Design review: an 87-residue minibinder against a bacterial Tll0287-like domain-containing protein

The site's only tryptophan, with an arginine two positions further on, is the most distinctive feature of the surface examined here on the Tll0287-like domain-containing protein. Beside it runs a greasy helix near the target's N-terminus, rich in leucine, alanine and phenylalanine. That stretch resembles a secretion signal, so it is worth checking that it is present in the mature protein. No binding measurement enters this review; every structure and every effect is a computed prediction.

Target sequence: MLKPTLIALLAFALVNQAIAEPATAEFKTEAAALAKRFAQTLKPQLQQALAEGGPVAAIEVCSHKAPEIARQLSAESGWQVKRVSLKPRNPAAEPEAWQRQVLLSFDTRAAAGEDPQTLSHVAQTESQLRFMKAQGVAPLCLTCHGSQLAPEVKTALDKHYPNDSVRGYQSGQIRGAISIVAPRLSAQN

Starting binder sequence: GNHLFGPSEEELAFYEEILASDDDDEIRAGFRDAGLSDDDIDIILDLRKIDSEEMAKFMRDLLKALAKGEIDVREAKAIIRRYLAAQ

Computed backbone of the complex, before any changes:
Amino acid sequence: MLKPTLIALLAFALVNQAIAEPATAEFKTEAAALAKRFAQTLKPQLQQALAEGGPVAAIEVCSHKAPEIARQLSAESGWQVKRVSLKPRNPAAEPEAWQRQVLLSFDTRAAAGEDPQTLSHVAQTESQLRFMKAQGVAPLCLTCHGSQLAPEVKTALDKHYPNDSVRGYQSGQIRGAISIVAPRLSAQN
Amino acid sequence: GNHLFGPSEEELAFYEEILASDDDDEIRAGFRDAGLSDDDIDIILDLRKIDSEEMAKFMRDLLKALAKGEIDVREAKAIIRRYLAAQ
């Protein structure tokens, strides 16, 4: 095995130990509630847009509402709320390095049989409390993210998202995650 | 427990990307962002400085024992620290 690969394997093991360090139960509870509120706010609007205006209307909801909800919840909580993905359609969903690592681990855990609807991650660093909640690919998500798209959906996606990085998902795969970051000092107050 | 499953190719590439830098400060910043303590990062940087087949064999044997669950991460770090102190 090459020396850089050996050190990378050690780094993987060390990071997984550090990720397992306890976060406060209070932070985890509040972050999970915030992630649930994000999902509860977005999903009915997406469902309504799809039902009333079809895939084009649903694409506009994805383009505008997810970042708006993230900004609203960030302002209300004082924390950083963001939706991130390994295949971001929107540059605003581009993960930071640590978020990408957590998303990759969600893919591994889902492939090993864990339910995508229950996958979460909580950790702390010297300066941050970190939470991520996986978003699995549900049947509704496949209308816009699936590998076999209706022609009118494809046309609309090509127009609005010419760098189509979010297609090709199958049911049960991880589409992305809700990420919530708090400063450790603010968690003490 | 410890993780008995190895990383995917994509997970491994994530750490290899951090380690690809020639700048120790960039490597430290990347691993600090990933959640490692400065002490753990020091271990990584110290191991990177050793260029010997003896170190490569030591690391392969240690990582195999870790993957089999024969040692945990805390034990592995202690073993590595003793190895580094003897260098």
């Amino acid at each position: 095995m090459l020396k850089p690969t050996l050190i990378a394997l050690l780094a993987f093991a060390l990071v997984n130990q550090a990720i397992a360090e306890p976060a406060t139960a209070e932070f985890k509870t509040e972050a999970a509630a915030l992630a649930k509120r994000f999902a509860q706010t977005l999903k009915p609007q997406l469902q309504q847009a799809l039902a009333e205006g079809g895939p084009v209307a649903a694409i506009e909801v994805c383009s505008h509402k997810a970042p708006e909800i993230a900004r609203q919840l960030s302002a209300e909580s004082g924390w950083q709320v963001k939706r991130v993905s390994l295949k971001p359609r929107n540059p605003a969903a581009e993960p930071e390095a640590w978020q990408r690592q957590v998303l990759l681990s969600f893919d591994t855990r889902a492939a090993a049989g864990e339910d995508p609807q229950t996958l979460s991650h909580v950790a702390q660093t010297e300066s941050q409390l970190r939470f991520m909640k996986a978003q699995g690919v549900a049947p509704l998500c496949l209308t816009c993210h699936g590998s076999q798209l209706a022609p009118e959906v494809k046309t609309a996606l090509d127009k609005h998202y010419p760098n189509d990085s979010v297609r090709g998902y199958q049911s049960g795969q991880i589409r992305g995650a809700i990420s919530i970051v708090a400063p450790r000092l603010s968690a003490q107050n | 427990g410890n993780h008995l499953f190895g990383p995917s190719e994509e997970e491994l590439a994530f750490y290899e990307e951090i380690l690809a830098s020639d700048d120790d400060d960039e490597i430290r910043a990347g691993f600090r962002d990933a959640g490692l303590s400065d002490d753990d990062i020091d271990i990584i940087l110290d191991l990177r400085k050793i260029d010997s087949e003896e170190m490569a064999k030591f690391m392969r044997d240690l990582l195999k024992a870790l993957a089999k669950g024969e040692i945990d991460v805390r034990e592995a770090k202690a073993i590595i620290r003793r190895y580094l102190a003897a260098q």

In the starting model, the binder's Asp33 pairs with the target's Arg130 and hydrogen-bonds to the backbone of the target's Trp98. Binder helices 1, 3, 4 and 5 lie along the greasy helix. Each design below is compared with the incumbent, the best design so far.

1. Glu10Trp/Glu16Tyr/Met59Phe/Val73Ser is predicted to weaken binding, so the incumbent stays. In the incumbent, binder Glu10 touches target Leu104, Glu16 hydrogen-bonds to target Thr5, Met59 lies on target Leu6 and Leu10, and Val73 meets target Ala13 and Gln17. The new model has no dependable pose, so its contacts cannot be read. Losing the acidic group of Glu16 may cost the bond to Thr5, but the four replacements are not separated.

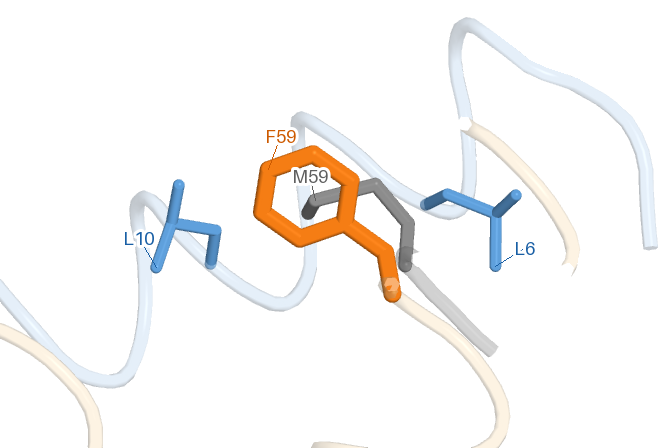
Met59Phe, old side chain gray and new one orange, beside the target's Leu6 and Leu10 in blue, with the variant laid onto the earlier pose. These views use one predicted model apiece and draw its polar contacts as dashes; a bond that most other predictions lack is treated as absent in the text.

2. Phe31Val/Arg48Pro is also predicted to weaken binding, and neither replacement is kept. Binder Phe31, on helix 2, covers target Ala11. Arg48, on helix 3, touches target Ile7 and hydrogen-bonds through its backbone to target Lys3. The new pose is too uncertain to show what replaces these contacts. Proline fits poorly inside a helix, which is a possible reason for the loss.

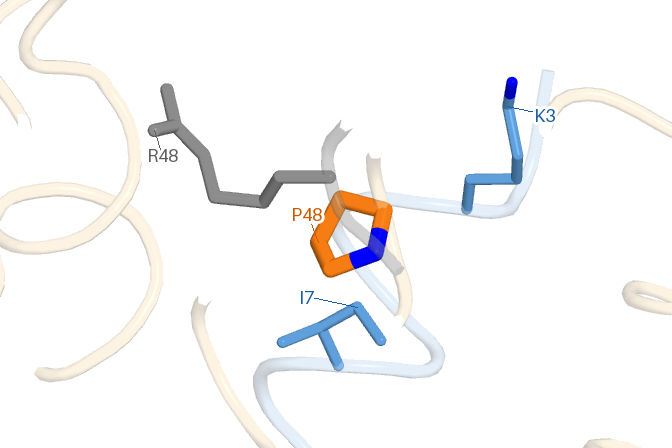
Arg48Pro near the target's Lys3 and Ile7.

3. Phe14Trp/Phe31Thr/Met55Trp/Val73Asp is predicted to weaken binding, leaving the incumbent in place. Before the change, binder Phe14 rests on target Ala97 and Gln101, Phe31 on Ala11, Met55 on Lys3, and Val73 on Ala13 and Gln17. No trustworthy pose emerges afterwards. An acidic side chain at position 73, next to target Ala13, is a plausible problem, though any of the four could contribute.

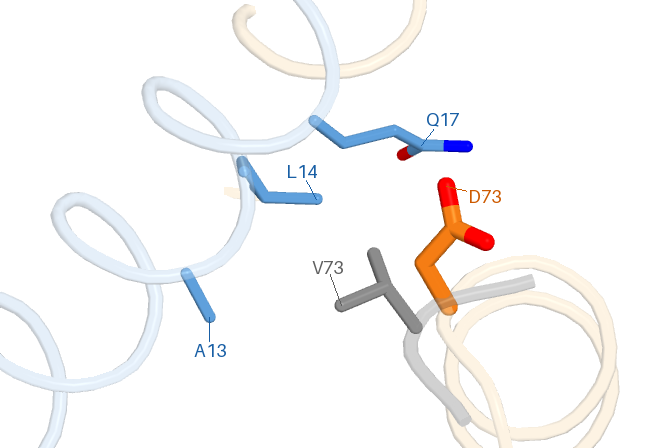
Val73Asp beside the target's Ala13, Leu14 and Gln17, with the variant laid onto the earlier pose.

4. Phe14Tyr/Ala34Gln is predicted to strengthen binding by a large margin, and both replacements become part of the incumbent. On helix 1, Tyr14 keeps the contacts with target Ala97 and Gln101. On helix 2, Ala34 only grazes target Val15, Trp98 and Arg130, whereas Gln34 sits firmly against Trp98 and Gln101. Binder Glu11 gains a backbone hydrogen bond to Gln101 and a contact with Ser105, while Tyr15 loses its own bond to Gln101 and its contact with Ala11, and Val73 leaves Ala13. The longer side chain at 34 probably helps, but the pair is untested apart.

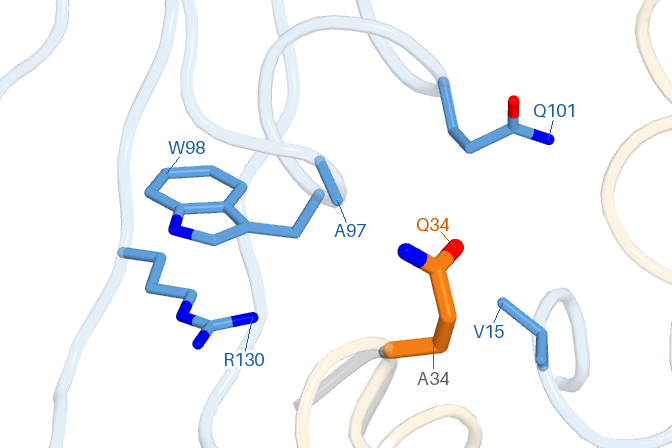
Ala34Gln among the target's Val15, Ala97, Trp98, Gln101 and Arg130.

5. Leu12Phe/Met55Leu is predicted to weaken binding, and the incumbent is unchanged. On helix 1, Phe12 keeps Leu12's contacts with target Ala8 and Leu9 and adds Thr5. On helix 4, Leu55 still meets target Lys3, as Met55 does. Nothing in these contacts explains the loss.

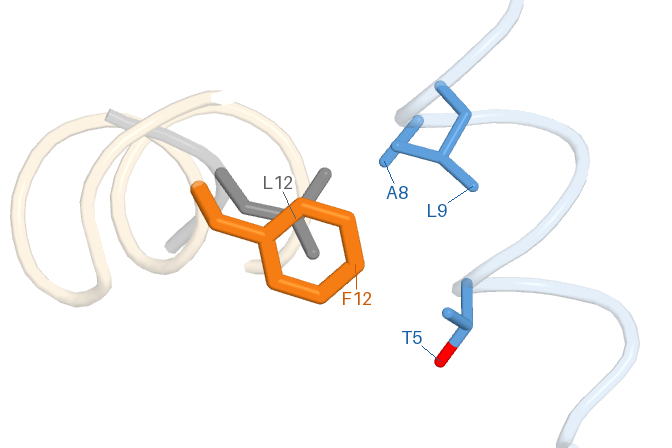
Leu12Phe beside the target's Thr5, Ala8 and Leu9.

6. Tyr15Phe/Leu66Glu is predicted to weaken binding severely, so neither replacement goes forward. Phe15 keeps target Ala8 and Phe12 and even adds Ala11. Residue 66, on helix 4, stays at the fringe of target Ala13 in both models. Binder His3 and Phe5 gain contacts, but Ile44 leaves Leu14, Met55 leaves Lys3, and Arg48 loses its backbone bond to Lys3. Placing a charge near nonpolar Ala13 may contribute; the effect of Tyr15Phe alone is unknown.

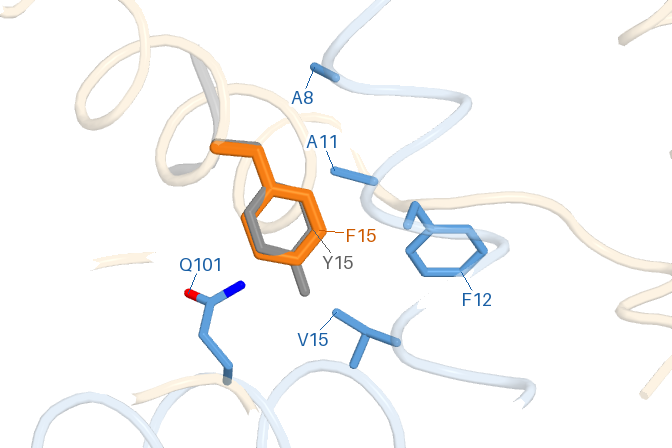
Tyr15Phe among the target's Ala8, Ala11, Phe12, Val15 and Gln101.

7. Tyr15Ile/Arg60Lys is predicted to weaken binding, and the incumbent holds. Ile15 keeps target Ala8 but loses Phe12, and Lys60, on helix 4, has only a marginal contact with target Leu6, where Arg60 has a firm one. Binder Glu16 loses its hydrogen bond to Thr5, and Asp40 its contact with Leu14. New contacts from His3 and Gln34 do not offset this in the prediction. Isoleucine is smaller than tyrosine, which may account for the thinner contact at 15.

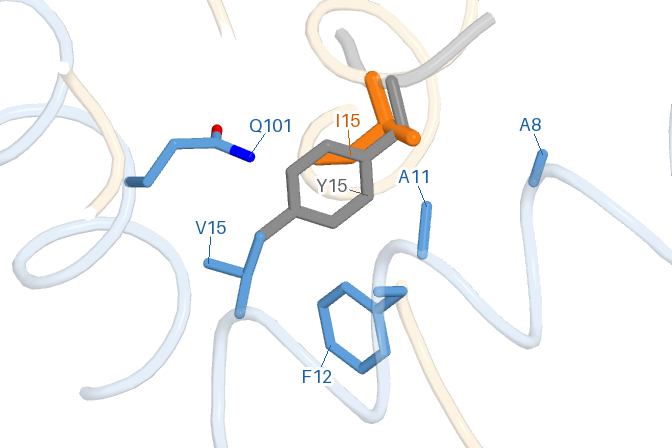
Tyr15Ile among the target's Ala8, Ala11, Phe12, Val15 and Gln101.

8. Leu4Ile/Glu10Val/Leu12Lys/Lys77Asn is predicted to weaken binding by a wide margin, and all four are dropped. In the incumbent, binder Leu4 touches target Asn16, Glu10 forms a salt bridge with target Arg100 and meets Leu104, Leu12 covers Ala8 and Leu9, and Lys77 lies along Leu14. The model commits to no clear pose for the variant. Charge is a likely factor: valine cannot pair with Arg100, and lysine brings a charge to the greasy patch under position 12.

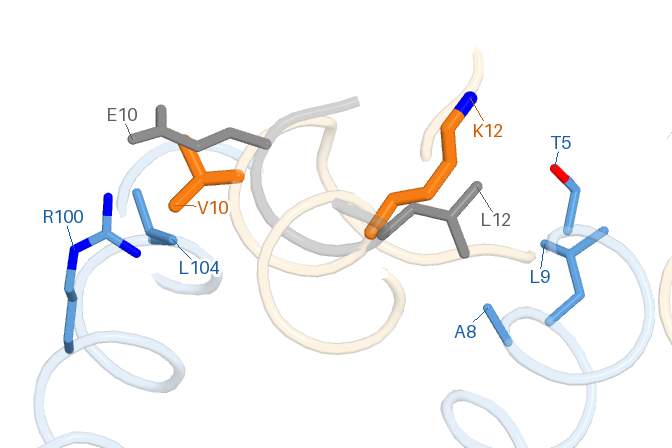
Glu10Val and Leu12Lys near the target's Thr5, Ala8, Leu9, Arg100 and Leu104, with the variant laid onto the earlier pose.

9. Glu10Asp/Glu11Asp/Asp33Val/Leu47Pro is predicted to weaken binding greatly, so the incumbent remains. Glu10 pairs with target Arg100; Glu11 hydrogen-bonds to target Thr108 and, through its backbone, to Gln101. Asp33 pairs with Arg130 and bonds to the backbone of Trp98, despite lying near the like-charged target Glu96. Leu47 makes only light contact. The variant's pose is unreliable. Valine at 33 cannot form the salt bridge, a probable part of the cost, though three other replacements accompany it.

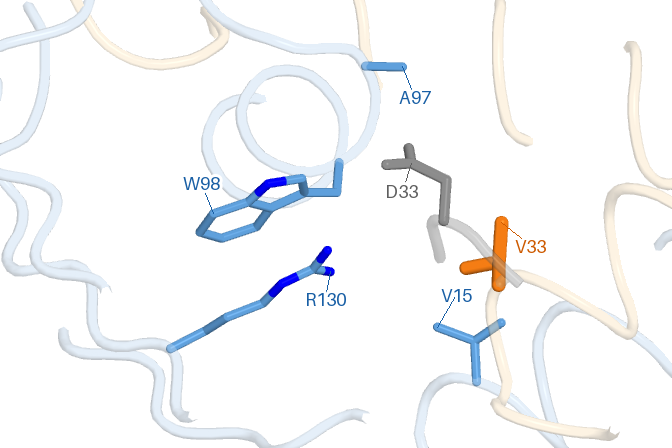
Asp33Val near the target's Val15, Ala97, Trp98 and Arg130, with the variant laid onto the earlier pose.

10. Leu4Pro/Gln34Leu is predicted to strengthen binding, and both replacements are carried forward. Leu34 keeps the contacts with target Trp98 and Gln101, while Pro4, in the N-terminal loop, loses Asn16 and holds no lasting target contact. Binder Tyr15 regains Ala11, but Glu11 gives up its backbone bond to Gln101, and Asp33 its packing against Trp98. A nonpolar side chain may suit the tryptophan better than an amide; the share due to Pro4 is unresolved.

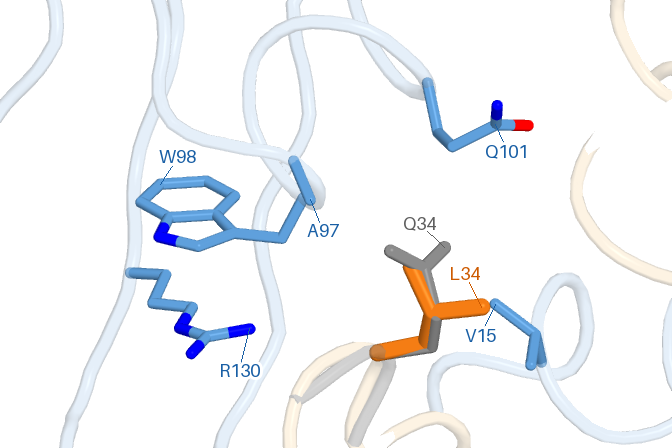
Gln34Leu among the target's Val15, Ala97, Trp98, Gln101 and Arg130.

11. Phe5Gly/Arg32Leu/Met55Ile/Met59Lys is predicted to weaken binding sharply, and none is adopted. Binder Met59 sits on target Leu6 and Leu10, and Met55 on target Leu2. Arg32 is only near Thr125 and Glu126, and Phe5 has no stable partner. The new arrangement cannot be modelled with confidence. A lysine charge against two leucines is a reasonable suspect.

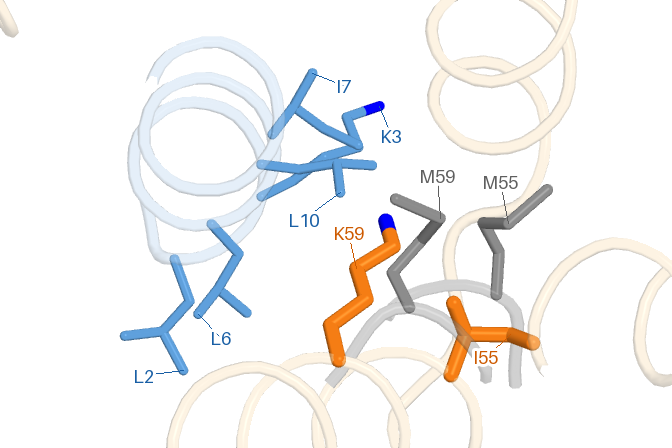
Met55Ile and Met59Lys near the target's Leu2, Lys3, Leu6, Ile7 and Leu10.

12. Gly6Tyr/Phe31Tyr/Ala56Ile/Val73Ala is predicted to strengthen binding, and all four enter the incumbent. Tyr31 keeps target Ala11, and Ala73 keeps Gln17. On helix 4, Ile56 makes firm contact with target Lys3 and Leu6, where Ala56 has only a faint touch on Leu2 and Leu6. Tyr6 remains peripheral, near Leu9 and Phe12. Binder His3 gains Ser105 and binder Pro4 gains Thr108, while Ile44 leaves Leu14 and Arg48 leaves Ile7. The larger nonpolar side chain at 56 may help, but the credit is shared.

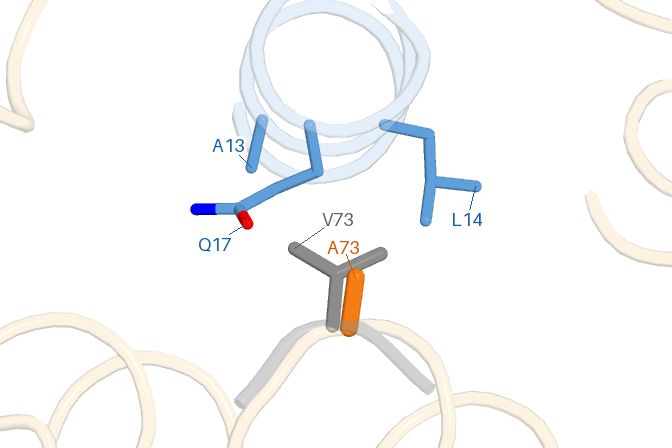
Val73Ala beside the target's Ala13, Leu14 and Gln17.

13. Phe5Tyr/Glu11Val is predicted to weaken binding by a large margin, and the incumbent stands. Val11 retains target Phe12 but loses Leu104, Ser105 and the hydrogen bond to Thr108. Tyr5 swaps a contact with Ala13 for a slight one with Phe12. Binder His3 also lets go of Ser105, Thr108 and Arg109. Valine's side chain cannot hydrogen-bond, which probably matters at 11.

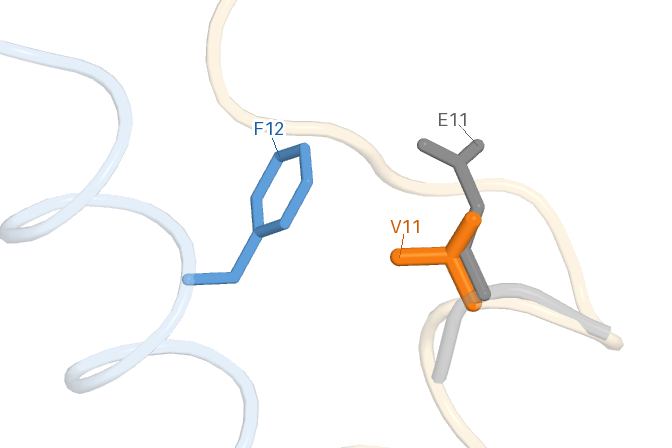
Glu11Val near the target's Phe12, with the old binder laid onto the new pose.

14. Pro4Thr/Arg48Gln/Lys49Val/Arg60Pro is predicted to weaken binding heavily, and no replacement is retained. Binder Pro4 now lies against target Thr108 and Ala112, and Arg48 holds Lys3 through its backbone. Lys49 has no steady partner, and Arg60 only skims Met1 and Leu6. The variant yields no pose worth interpreting. Proline at 60, within helix 4, may disturb the helix.

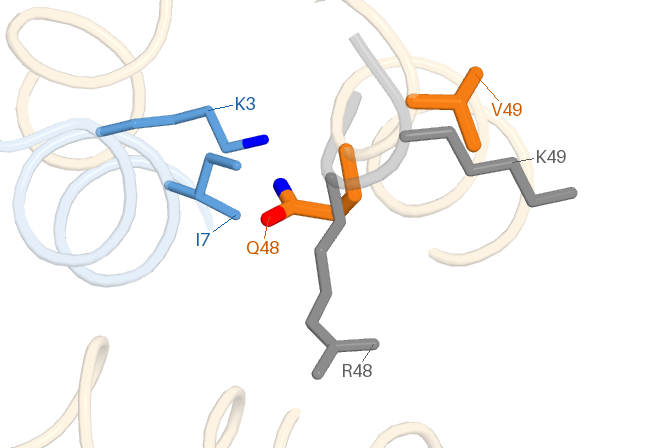
Arg48Gln and Lys49Val near the target's Lys3 and Ile7, with the variant laid onto the earlier pose.

15. Pro7Lys/Lys49Tyr is predicted to weaken binding strongly, leaving the incumbent as it was. Binder Pro7, in the loop before helix 1, covers target Leu9 and Phe12; Lys49 contacts nothing steadily. The new pose is again uncertain. Lysine's charge would suit the nonpolar surface beneath position 7 poorly, a likely but unisolated cause.

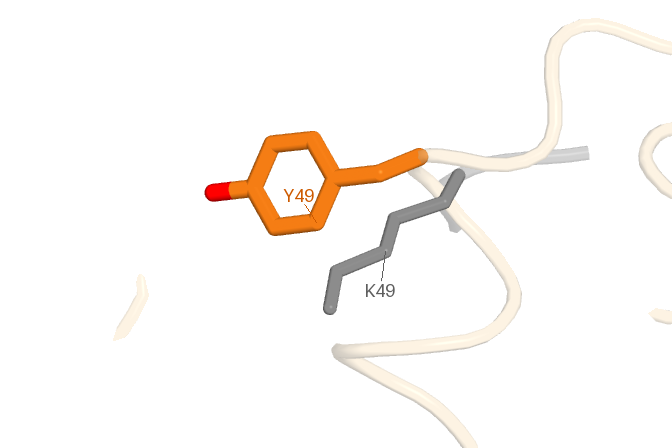
Lys49Tyr, with no target residue close enough to be drawn.

16. Asn2His/Tyr15Ile is predicted to weaken binding greatly, and both are set aside. Binder Asn2 hydrogen-bonds through its backbone to target Glu114; His2 only brushes Glu114 and Arg109. Ile15 holds Ala8 and Phe12 but loses Ala11 and Val15. Binder Pro4 also leaves Ala112. The smaller side chain at 15 again offers less contact, which may be part of the cost.

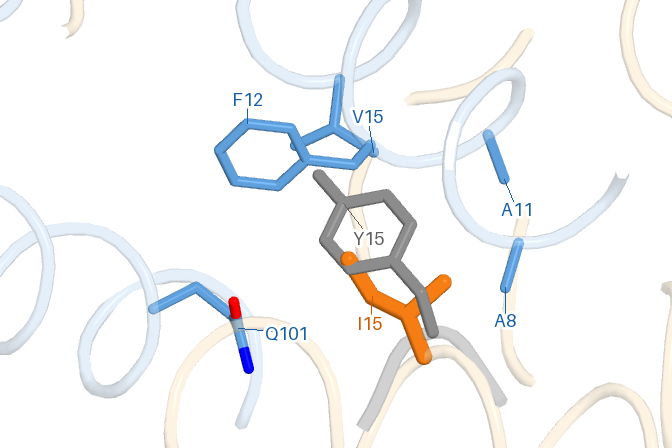
Tyr15Ile among the target's Ala8, Ala11, Phe12, Val15 and Gln101.

17. Asn2Ser/Tyr31Ala is predicted to weaken binding by a wide margin, and the incumbent is kept. Ser2 loses the backbone bond to target Glu114, and Ala31 no longer reaches target Ala11, plausibly because it is too small. Binder His3 drops Phe12, Ser105 and Thr108. Scattered gains by Phe5, Glu16 and Arg48 do not compensate in the prediction.

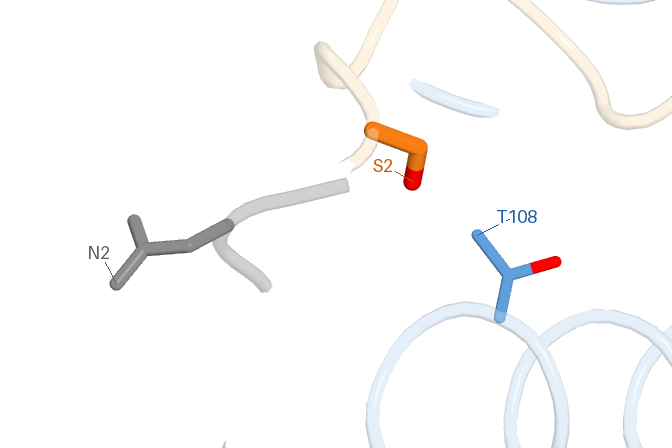
Asn2Ser near the target's Thr108, with the old binder laid onto the new pose.

18. Glu16Leu/Ile50Trp/Met59Tyr/Arg60Ile is predicted to weaken binding severely, and none is accepted. Leu16 trades the hydrogen bond to target Thr5 for contacts with target Pro4 and Ala8. Trp50 keeps its backbone bond to Lys3, and Tyr59 even adds Ile7 and a hydrogen bond to the backbone of Leu6. Ile60 stays marginal. Binder His3, however, loses Phe12, Ser105 and Arg109. The local gains at 59 do not explain the result, and the contacts leave the cause open.

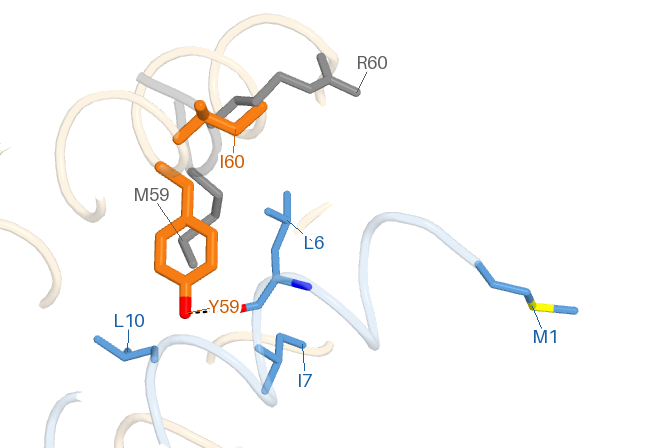
Met59Tyr and Arg60Ile near the target's Met1, Leu6, Ile7 and Leu10.

The overall best is the design from paragraph 12, predicted to bind far more strongly than the start. It carries Leu4Pro, Gly6Tyr, Phe14Tyr, Phe31Tyr, Ala34Leu, Ala56Ile and Val73Ala.

Final binder sequence: GNHPFYPSEEELAYYEEILASDDDDEIRAGYRDLGLSDDDIDIILDLRKIDSEEMIKFMRDLLKALAKGEIDAREAKAIIRRYLAAQ

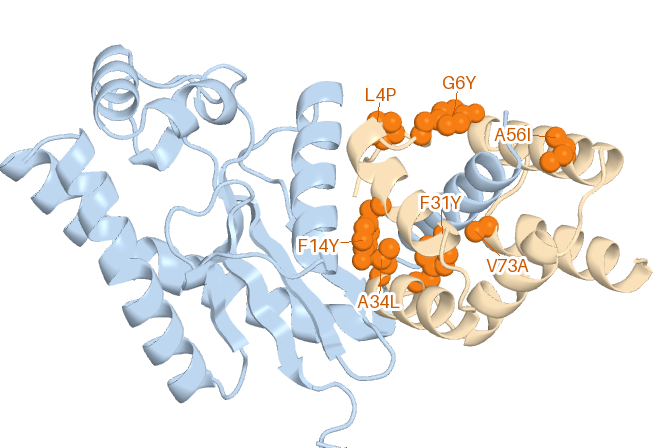
The whole final complex, target pale blue and binder pale orange, with the side chains that differ from the start as orange spheres.

What the predictions favor is a binder that covers the greasy helix and keeps a few polar anchors at its edges. Binder Leu12, Tyr15, Leu34, Ile56, Met59 and Leu63 carry much of the nonpolar surface. Position 34 favors a side chain long enough to reach target Trp98 and Gln101, with leucine in the best design. Position 31 favors an aromatic ring: designs with valine, threonine or alanine there all do worse. Tyr15 and Met59 are best left alone, since every design that changes them loses, though always in company. At 73, small alanine is tolerated, while designs with serine or aspartate lose.

The polar anchors are binder Glu10 with target Arg100, Glu11 with Thr108, Glu16 with Thr5, and Asp33 with Arg130. Every design that alters one of them is predicted to be weaker, including those that only shorten Glu10 and Glu11 to aspartate. The N-terminal loop also deserves care, because both designs that change Asn2 lose its backbone bond to Glu114.

The predictions advise against charge facing the leucines, alanines and phenylalanine of the target helix, and against proline within the binder's helices. Because every design combines replacements, these remain working rules; single replacements at 15, 34 and 59 would test them most directly.